# Side-chain changes in a minibinder against a YbjN domain-containing protein

## The sequences and the site

Target, a YbjN domain-containing protein from a Chloroflexaceae bacterium: MDESSHEFDRHKNGHREASAELEAAMTMDENLNGLQAFDRLGEYLEANNWHPQRLPDKYVYRTVFRGTNGTFVCYAQIRTDAEQFVFYVLAPVKVPESQHMLVGEYLTRANYGMYIGNFEMDLSDGEVRYKSSFDFEDVELSDELIRNALWPAVRMMDKYLPGMFKCMYGGISPADAIEEIEG

Starting design, a 67-residue minibinder: EFEPISWKEALKEMKEQFEIFQKKIKPAIERAKENGDEKLGKILEIVIKEMIQNFPDFSDFDIDPDE

The two are predicted to dock like this:
């Protein structure tokens, strides 16, 4: 989840006067679409009662979503230099290592056929998340693009979370758990 | 409901859900041990330990408890 970003290369400063200031201004213009997208994302989240909280020194908002089957911490990120939107919905528990293969099969079965986003699991610590992302290079990030990326992610995490728990705690096979949900 | 929520509400709900889960899972661990299902009992102990260690830390947010 925590992604490092190198927004700018530190170039040697100058005893250069106006030229260095002009070059800095031109560099800021090159990131303008991404920076505006971050502001628009914050405005969208605020206006729609997501109660966004910006992470310090990052282009990431943290929110919480109440689903039917769980409450999810979410992260909405703009990679400003790449002009990419990334939305993560976190499962409320990490998967113990002994269950990584079991849950991995479950998530693989859930993923097959999804149109917007997918589940991911970090095998180093068992974190499960749903990722919905897209590139908006040379395109203005709109409320509609944001909405259409956010809602499938929270919907899919909520839909499939019960089956994940049935596999982990209830002894249900991944295939059976998927059939119960997709039936 | 199916909606985003405030951080104050989220913290309250996550704490309540965690407390309810602990109250439910502890007897399940004891029943697994009594029934000789050691594998299930160990899995449940790992799960609750991981939930305790991964409880969200909201200390870097400005949350007003009176709001």
């Amino acid at each position: 989840m925590d992604e490092s970003s190198h927004e700018f290369d530190r170039h040697k400063n100058g005893h250069r006067e106006a030229s260095a200031e002009l070059e800095a201004a031109m560099t800021m213009d090159e990131n303008l679409n991404g920076l505006q997208a971050f502001d628009r994302l914050g405005e969208y989240l605020e206006a729609n009662n997501w109660h966004p909280q910006r992470l310090p020194d990052k282009y990431v908002y943290r929110t919480v979503f109440r689903g039917t089957n769980g409450t999810f911490v979410c992260y909405a990120q703009i990679r400003t230099d790449a002009e990419q939107f990334v939305f993560y919905v976190l499962a409320p528990v990490k998967v113990p290592e002994s269950q990584h293969m079991l849950v991995g099969e479950y998530l693989t079965r859930a993923n097959y056929g999804m149109y917007i986003g997918n589940f991911e699991m970090d095998l180093s610590d068992g974190e499960v998340r749903y990722k919905s992302s897209f590139d908006f290079e040379d395109v203005e990030l709109s409320d509609e693009l944001i909405r259409n990326a956010l809602w499938p992610a929270v919907r899919m995490m909520d839909k499939y979370l019960p089956g994940m728990f049935k596999c982990m705690y209830g002894g249900i096979s991944p295939a059976d758990a998927i059939e119960e949900i997709e039936g | 409901e199916f909606e985003p929520i405030s951080w104050k509400e989220a913290l309250k709900e996550m704490k309540e859900q965690f407390e309810i889960f602990q109250k439910k899972i502890k007897p399940a661990i004891e029943r697994a041990k009594e029934n000789g299902d050691e594998k299930l009992g160990k899995i449940l102990e790992i799960v609750i330990k991981e939930m305790i260690q991964n409880f969200p830390d909201f200390s870097d947010f400005d949350i007003d408890p009176d709001e």

The binder's N-terminal loop runs along a target strand, forming backbone hydrogen bonds with V64 and R66. Its first helix covers target residues R62 to V64, R66 and T71, while its second faces V93, K94, P96, Q99 and Y169. Nothing here has been measured: all structures and effects on binding are computational predictions.

## S6T

Binder S6, just before the first helix, rests against target H51. The S6T mutant's predicted binding parallels that of the starting design, so serine stays. Threonine makes the same contact, and its extra methyl group appears to add little.

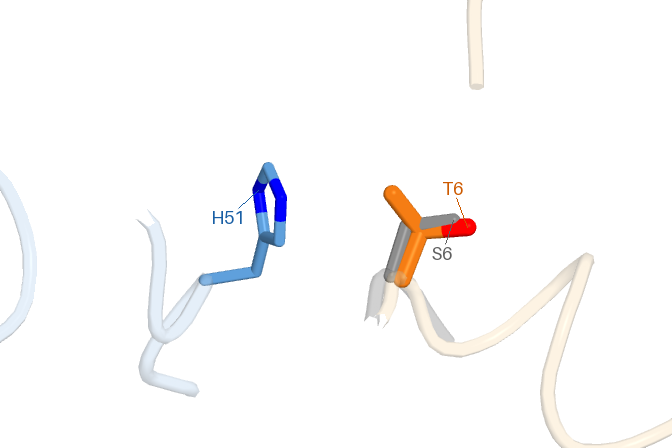
S6T beside target H51, with the old side chain in gray, the new one in orange and target residues in blue, as in every close-up. The close-ups each come from a single predicted structure, whose polar contacts are dashed; the text follows the consensus of the predictions, so the two can differ.

## I43A

Binder I43, in the second helix, packs against target Q99. With I43A, the computed verdict is a large gain, and this mutant becomes the best design so far. Alanine touches both P96 and Q99 of the target, while binder Q17 gains contact with target G70 and T71, including a hydrogen bond to the T71 backbone. The smaller side chain probably lets both helices settle more closely.

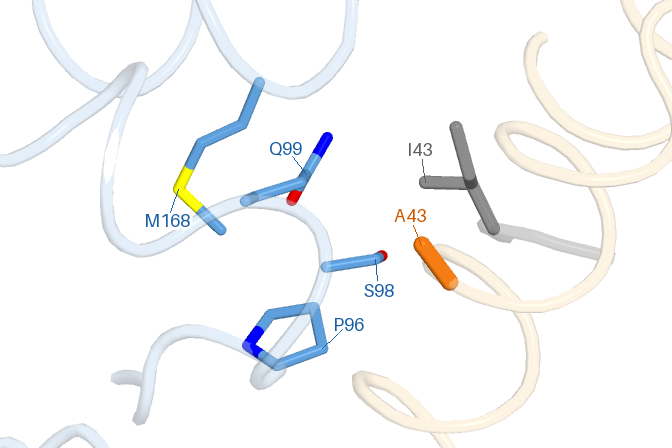
I43A with target P96, S98, Q99 and M168.

## E9D/E13Y/L40V

Binder E9 grazes target R66, E13 forms a salt bridge with R66 and touches T71, and L40 brushes target Q99 and M168. For the triple mutant, predicted affinity falls sharply relative to the best design so far, and the changes are discarded. No reliable binding arrangement emerges. A bulky tyrosine may fit poorly beside R66 and T71, but its effect cannot be separated from the others.

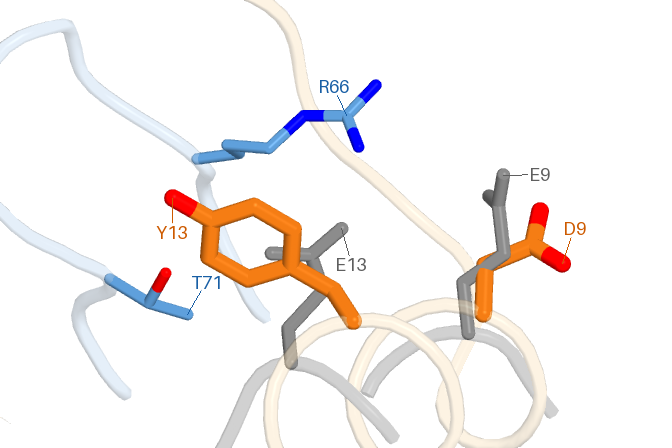
E13Y and E9D with target R66 and T71.

## Q17Y

Binder Q17, in the first helix, lies against target G70, T71 and P92 and hydrogen-bonds to the T71 backbone. When tyrosine is tried here, modelled binding drops steeply, so glutamine is retained. The mutant cannot be placed on the target with confidence. A rigid ring is probably too large for a position so close to the target's main chain.

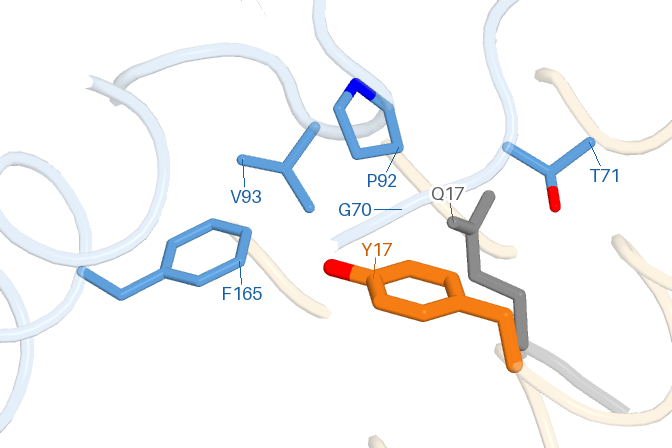
Q17Y laid onto the earlier design's pose, with target G70, T71, P92, V93 and F165.

## A43T

Binder A43 sits against target P96 and Q99. The A43T mutant is predicted to underperform the best design so far by a wide margin, and alanine stays. Threonine makes no lasting contact, binder Q17 loses its packing on target G70 and T71, and binder W7 loses its hydrogen bond to the target H51 backbone. Threonine, like isoleucine, branches at the β-carbon, which suggests that this spot has little room for such a shape.

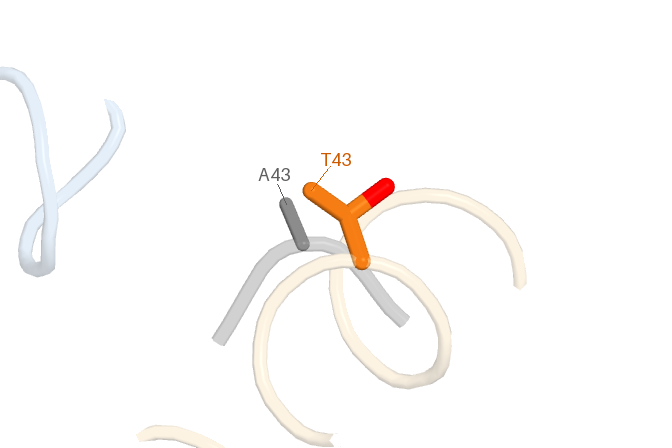
A43T, with the old binder laid onto the new pose and no target residue close enough to be drawn.

## F21R/L44F

Binder F21 covers a hydrophobic patch of target P92, V93 and F165, while L44 touches target Y169. The computed verdict on F21R/L44F is a heavy loss, and neither change is kept. Arginine holds only F165, and although F44 reaches Q99, M168 and Y169, binder Q17 loses its hold on target T71. A charge on the nonpolar patch is a plausible cause, as is crowding by the new ring.

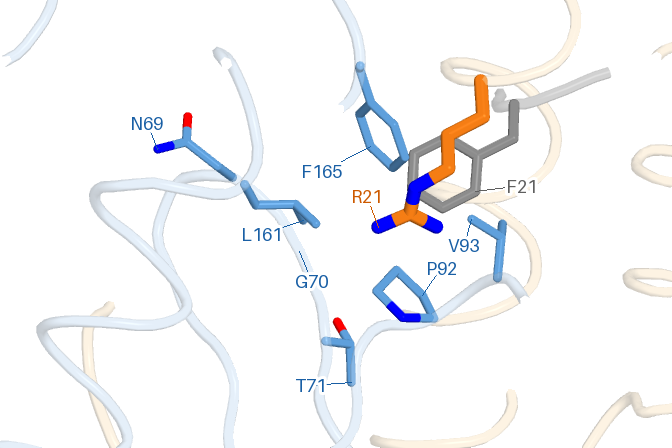
F21R with target N69, G70, T71, P92, V93, L161 and F165.

## E1L/I25K

Binder E1 only skims target R66 and G67, whereas I25, in the first helix, packs against target Y169. For this mutant, expected affinity falls far below that of the best design so far, and it is set aside. L1 remains peripheral, K25 has no stable partner, and contacts shift elsewhere, again costing binder W7 its hydrogen bond. Losing nonpolar contact with Y169 seems the likelier cause, though neither change is tested alone.

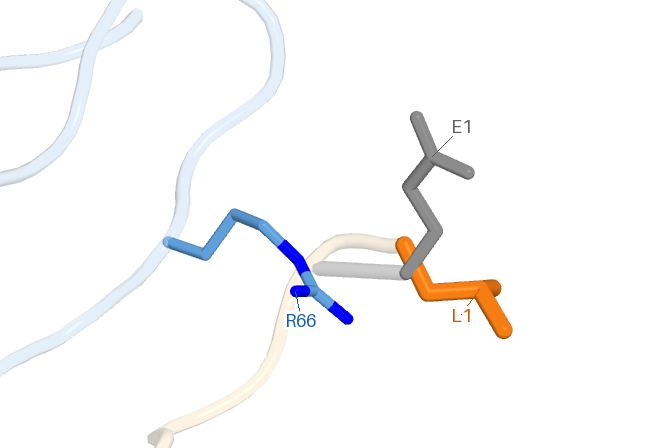
E1L beside target R66.

## Q17E/A43G

Binder Q17 contacts target G70, T71 and P92, and A43 contacts target P96 and Q99. With both changed, modelled binding drops, and the mutant is not adopted. Glutamate adds a hydrogen bond to T71 but leaves P92, while glycine scarcely reaches P96 and S98. Glycine may remove useful packing and loosen the helix, although the glutamate could also contribute.

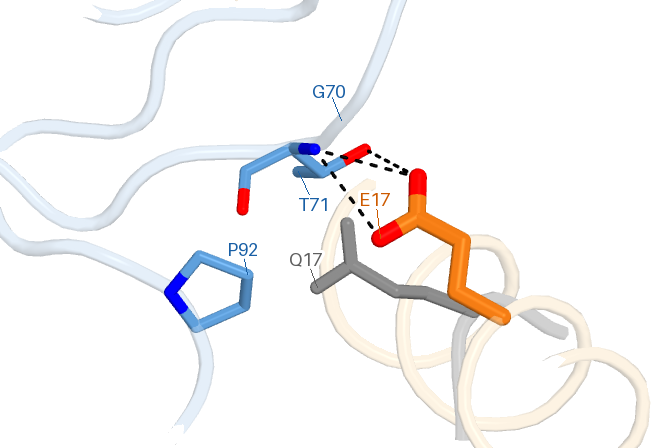
Q17E with target G70, T71 and P92.

## E13S/I25L

Binder E13 pairs with target R66 and touches T71, while I25 rests on target Y169. The E13S/I25L mutant outperforms the best design so far in predicted binding and replaces it. Serine gives up the salt bridge but hydrogen-bonds to T71. Leucine stays on Y169, joined by binder K24 and L40. The salt bridge is evidently dispensable here, and the gain may reflect a short polar residue suiting T71, better packing around Y169, or both.

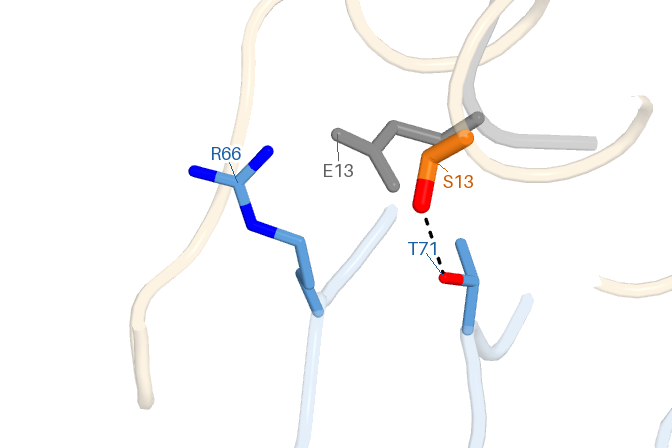
E13S with target R66 and T71.

## K39R/M51I

In the binder's second helix, K39 grazes target S98 and M51 packs against target V93. The computed verdict on K39R/M51I is a large loss, so both original residues remain. Arginine finds no steady partner, isoleucine still touches V93, and binder K24 and L40 leave target Y169. The local contacts hardly explain so large an effect, though branched isoleucine might alter how the helix sits.

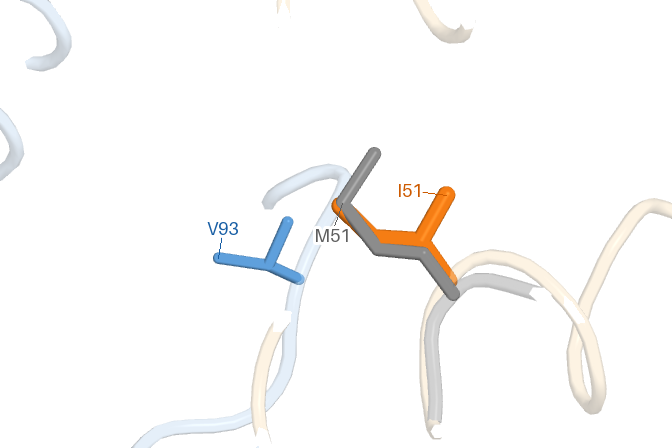
M51I beside target V93.

## Q17D/L40R/F61S

Binder Q17 touches target G70, T71 and P92, L40 touches target Y169, and F61, in the C-terminal loop, lies on target Q53, L55 and R62. For the triple mutant, predicted affinity rises, making it the best design so far.

Aspartate forms a salt bridge with target R66, taking it over from binder E3, and hydrogen-bonds to T71. Arginine packs on target Y169 and G170 and hydrogen-bonds to the backbone of C167 and M168, at a helix end where exposed carbonyls suit a positive group. Serine makes no sustained contact. The new polar interactions probably outweigh the lost aromatic packing, but no single change can claim the gain.

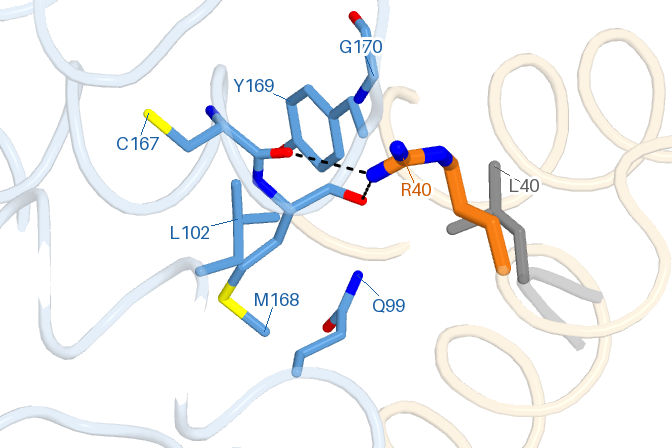
L40R with target Q99, L102, C167, M168, Y169 and G170.

## N54Y

Binder N54, in the second helix, has no persistent target contact in the best design so far. When tyrosine is tried, modelled binding drops sharply, and asparagine stays. The ring reaches target P92 and V93, but binder F21 loses P92, K24 loses Y169 and W7 loses its hydrogen bond. The added bulk seems to disturb an interface that already fits.

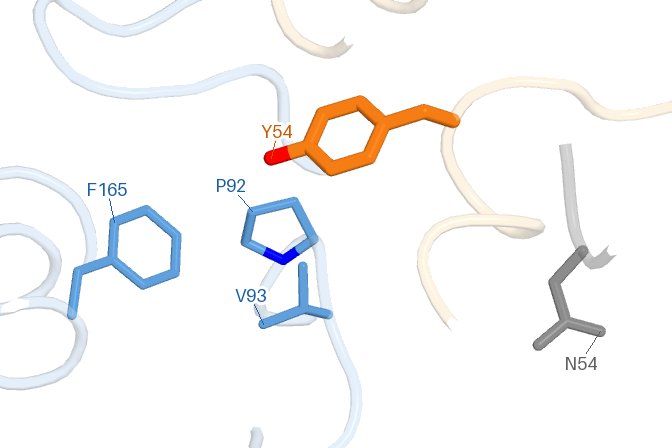
N54Y, with the old binder laid onto the new pose, beside target P92, V93 and F165.

## A10G/V47L

Binder A10 packs against target V64, and V47 against target V93 and P96. The A10G/V47L mutant's predicted binding falls well short of the best design so far, and it is dropped. The binder shifts: glycine barely reaches target V64 and T71, leucine moves to Y169, and binder W7 and F21 lose some of their former contacts. Removing a methyl group from one helix or enlarging a side chain on the other could each upset the fit.

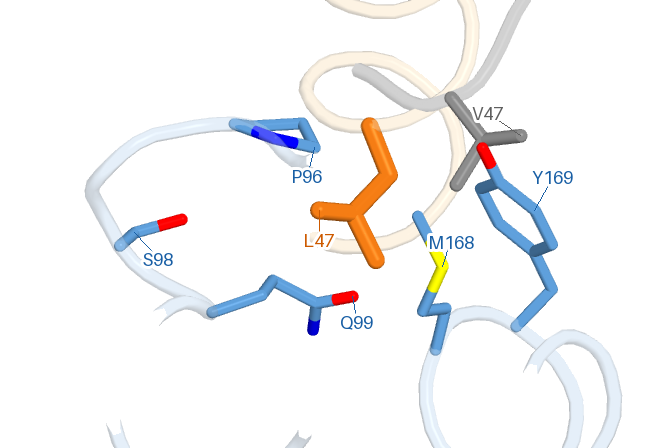
V47L, with the old binder laid onto the new pose, beside target P96, S98, Q99, M168 and Y169.

## N54Y/P65K

Neither binder N54 nor P65, in the C-terminal loop, makes steady contact with the target. The computed verdict on N54Y/P65K is a large loss, and it is not carried forward. Tyrosine now packs against and hydrogen-bonds to target K94, while the new lysine has no lasting partner. Binder W7 again loses its hydrogen bond and F21 its contact with target P92. Since N54Y alone does similar damage, the tyrosine is probably enough to explain this result.

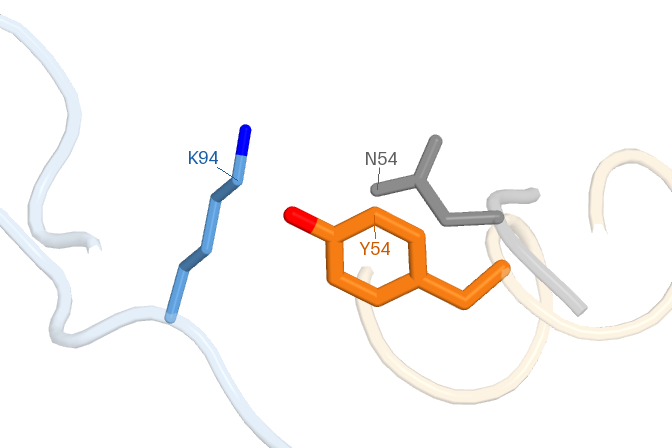
N54Y beside target K94.

## I5V/W7Y

Binder I5 pairs through its backbone with target V64 and packs on V64 and R66. Binder W7 hydrogen-bonds to the target H51 backbone and covers Q53 and R62 to V64. For I5V/W7Y, predicted affinity stays about level, leaving the best design so far unchanged. Valine preserves the contacts of isoleucine, and tyrosine hydrogen-bonds to the backbone of H51, Q53 and R62, though binder D17 loses its salt bridge. Both changes conserve side-chain character, which probably explains the tolerance.

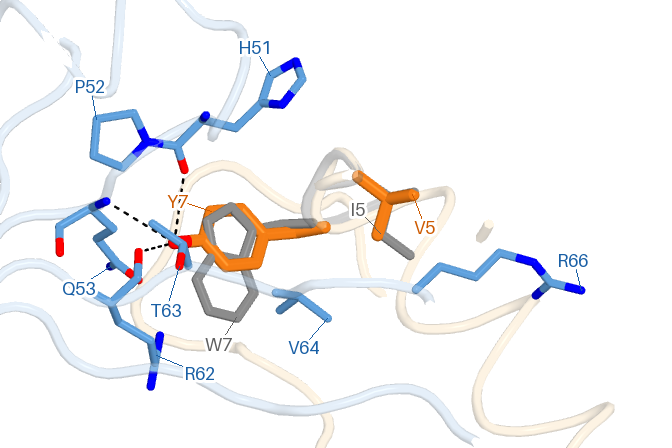
W7Y and I5V with target H51, P52, Q53, R62, T63, V64 and R66.

## The final design and what the target favors

The best design overall carries E13S/Q17D/I25L/L40R/I43A/F61S. It has a confidently modelled interface and is predicted to bind far better than the starting design.

Final sequence: EFEPISWKEALKSMKEDFEIFQKKLKPAIERAKENGDEKRGKALEIVIKEMIQNFPDFSDSDIDPDE

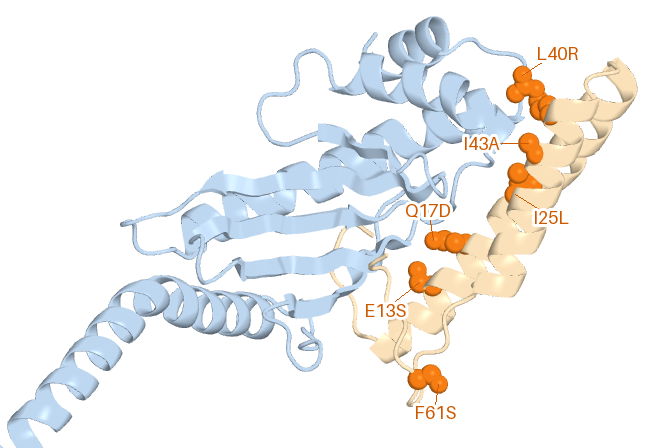
The whole final complex, with the target pale blue, the binder pale orange and side chains that differ from the start as orange spheres.

The modelled interface rests partly on the binder's N-terminus, where E3 and I5 pair with the target strand and F2 packs against target F65, W151 and V154, although F2 and E3 are never varied. The predictions are compatible with either a tryptophan or a tyrosine at binder position 7, hydrogen-bonding to the target H51 backbone.

Along the helices, the predictions favor short polar residues at binder positions 13 and 17, facing target R66 and T71. They also favor nonpolar side chains at 21, over target P92 and F165, and at 25, against Y169, with arginine at 40 reaching the end of the target helix. These preferences come largely from combined changes. The clearest isolated one is for alanine at binder position 43, against target P96 and Q99.

The predictions disfavor β-branched residues at binder position 43 and tyrosine at 17 or 54. Less certainly, they disfavor glycine at 10 or 43, positive charge at 21 or 25, and extra bulk at 44 or 47. On this target, a new contact appears to be worth little if it unseats those already in place.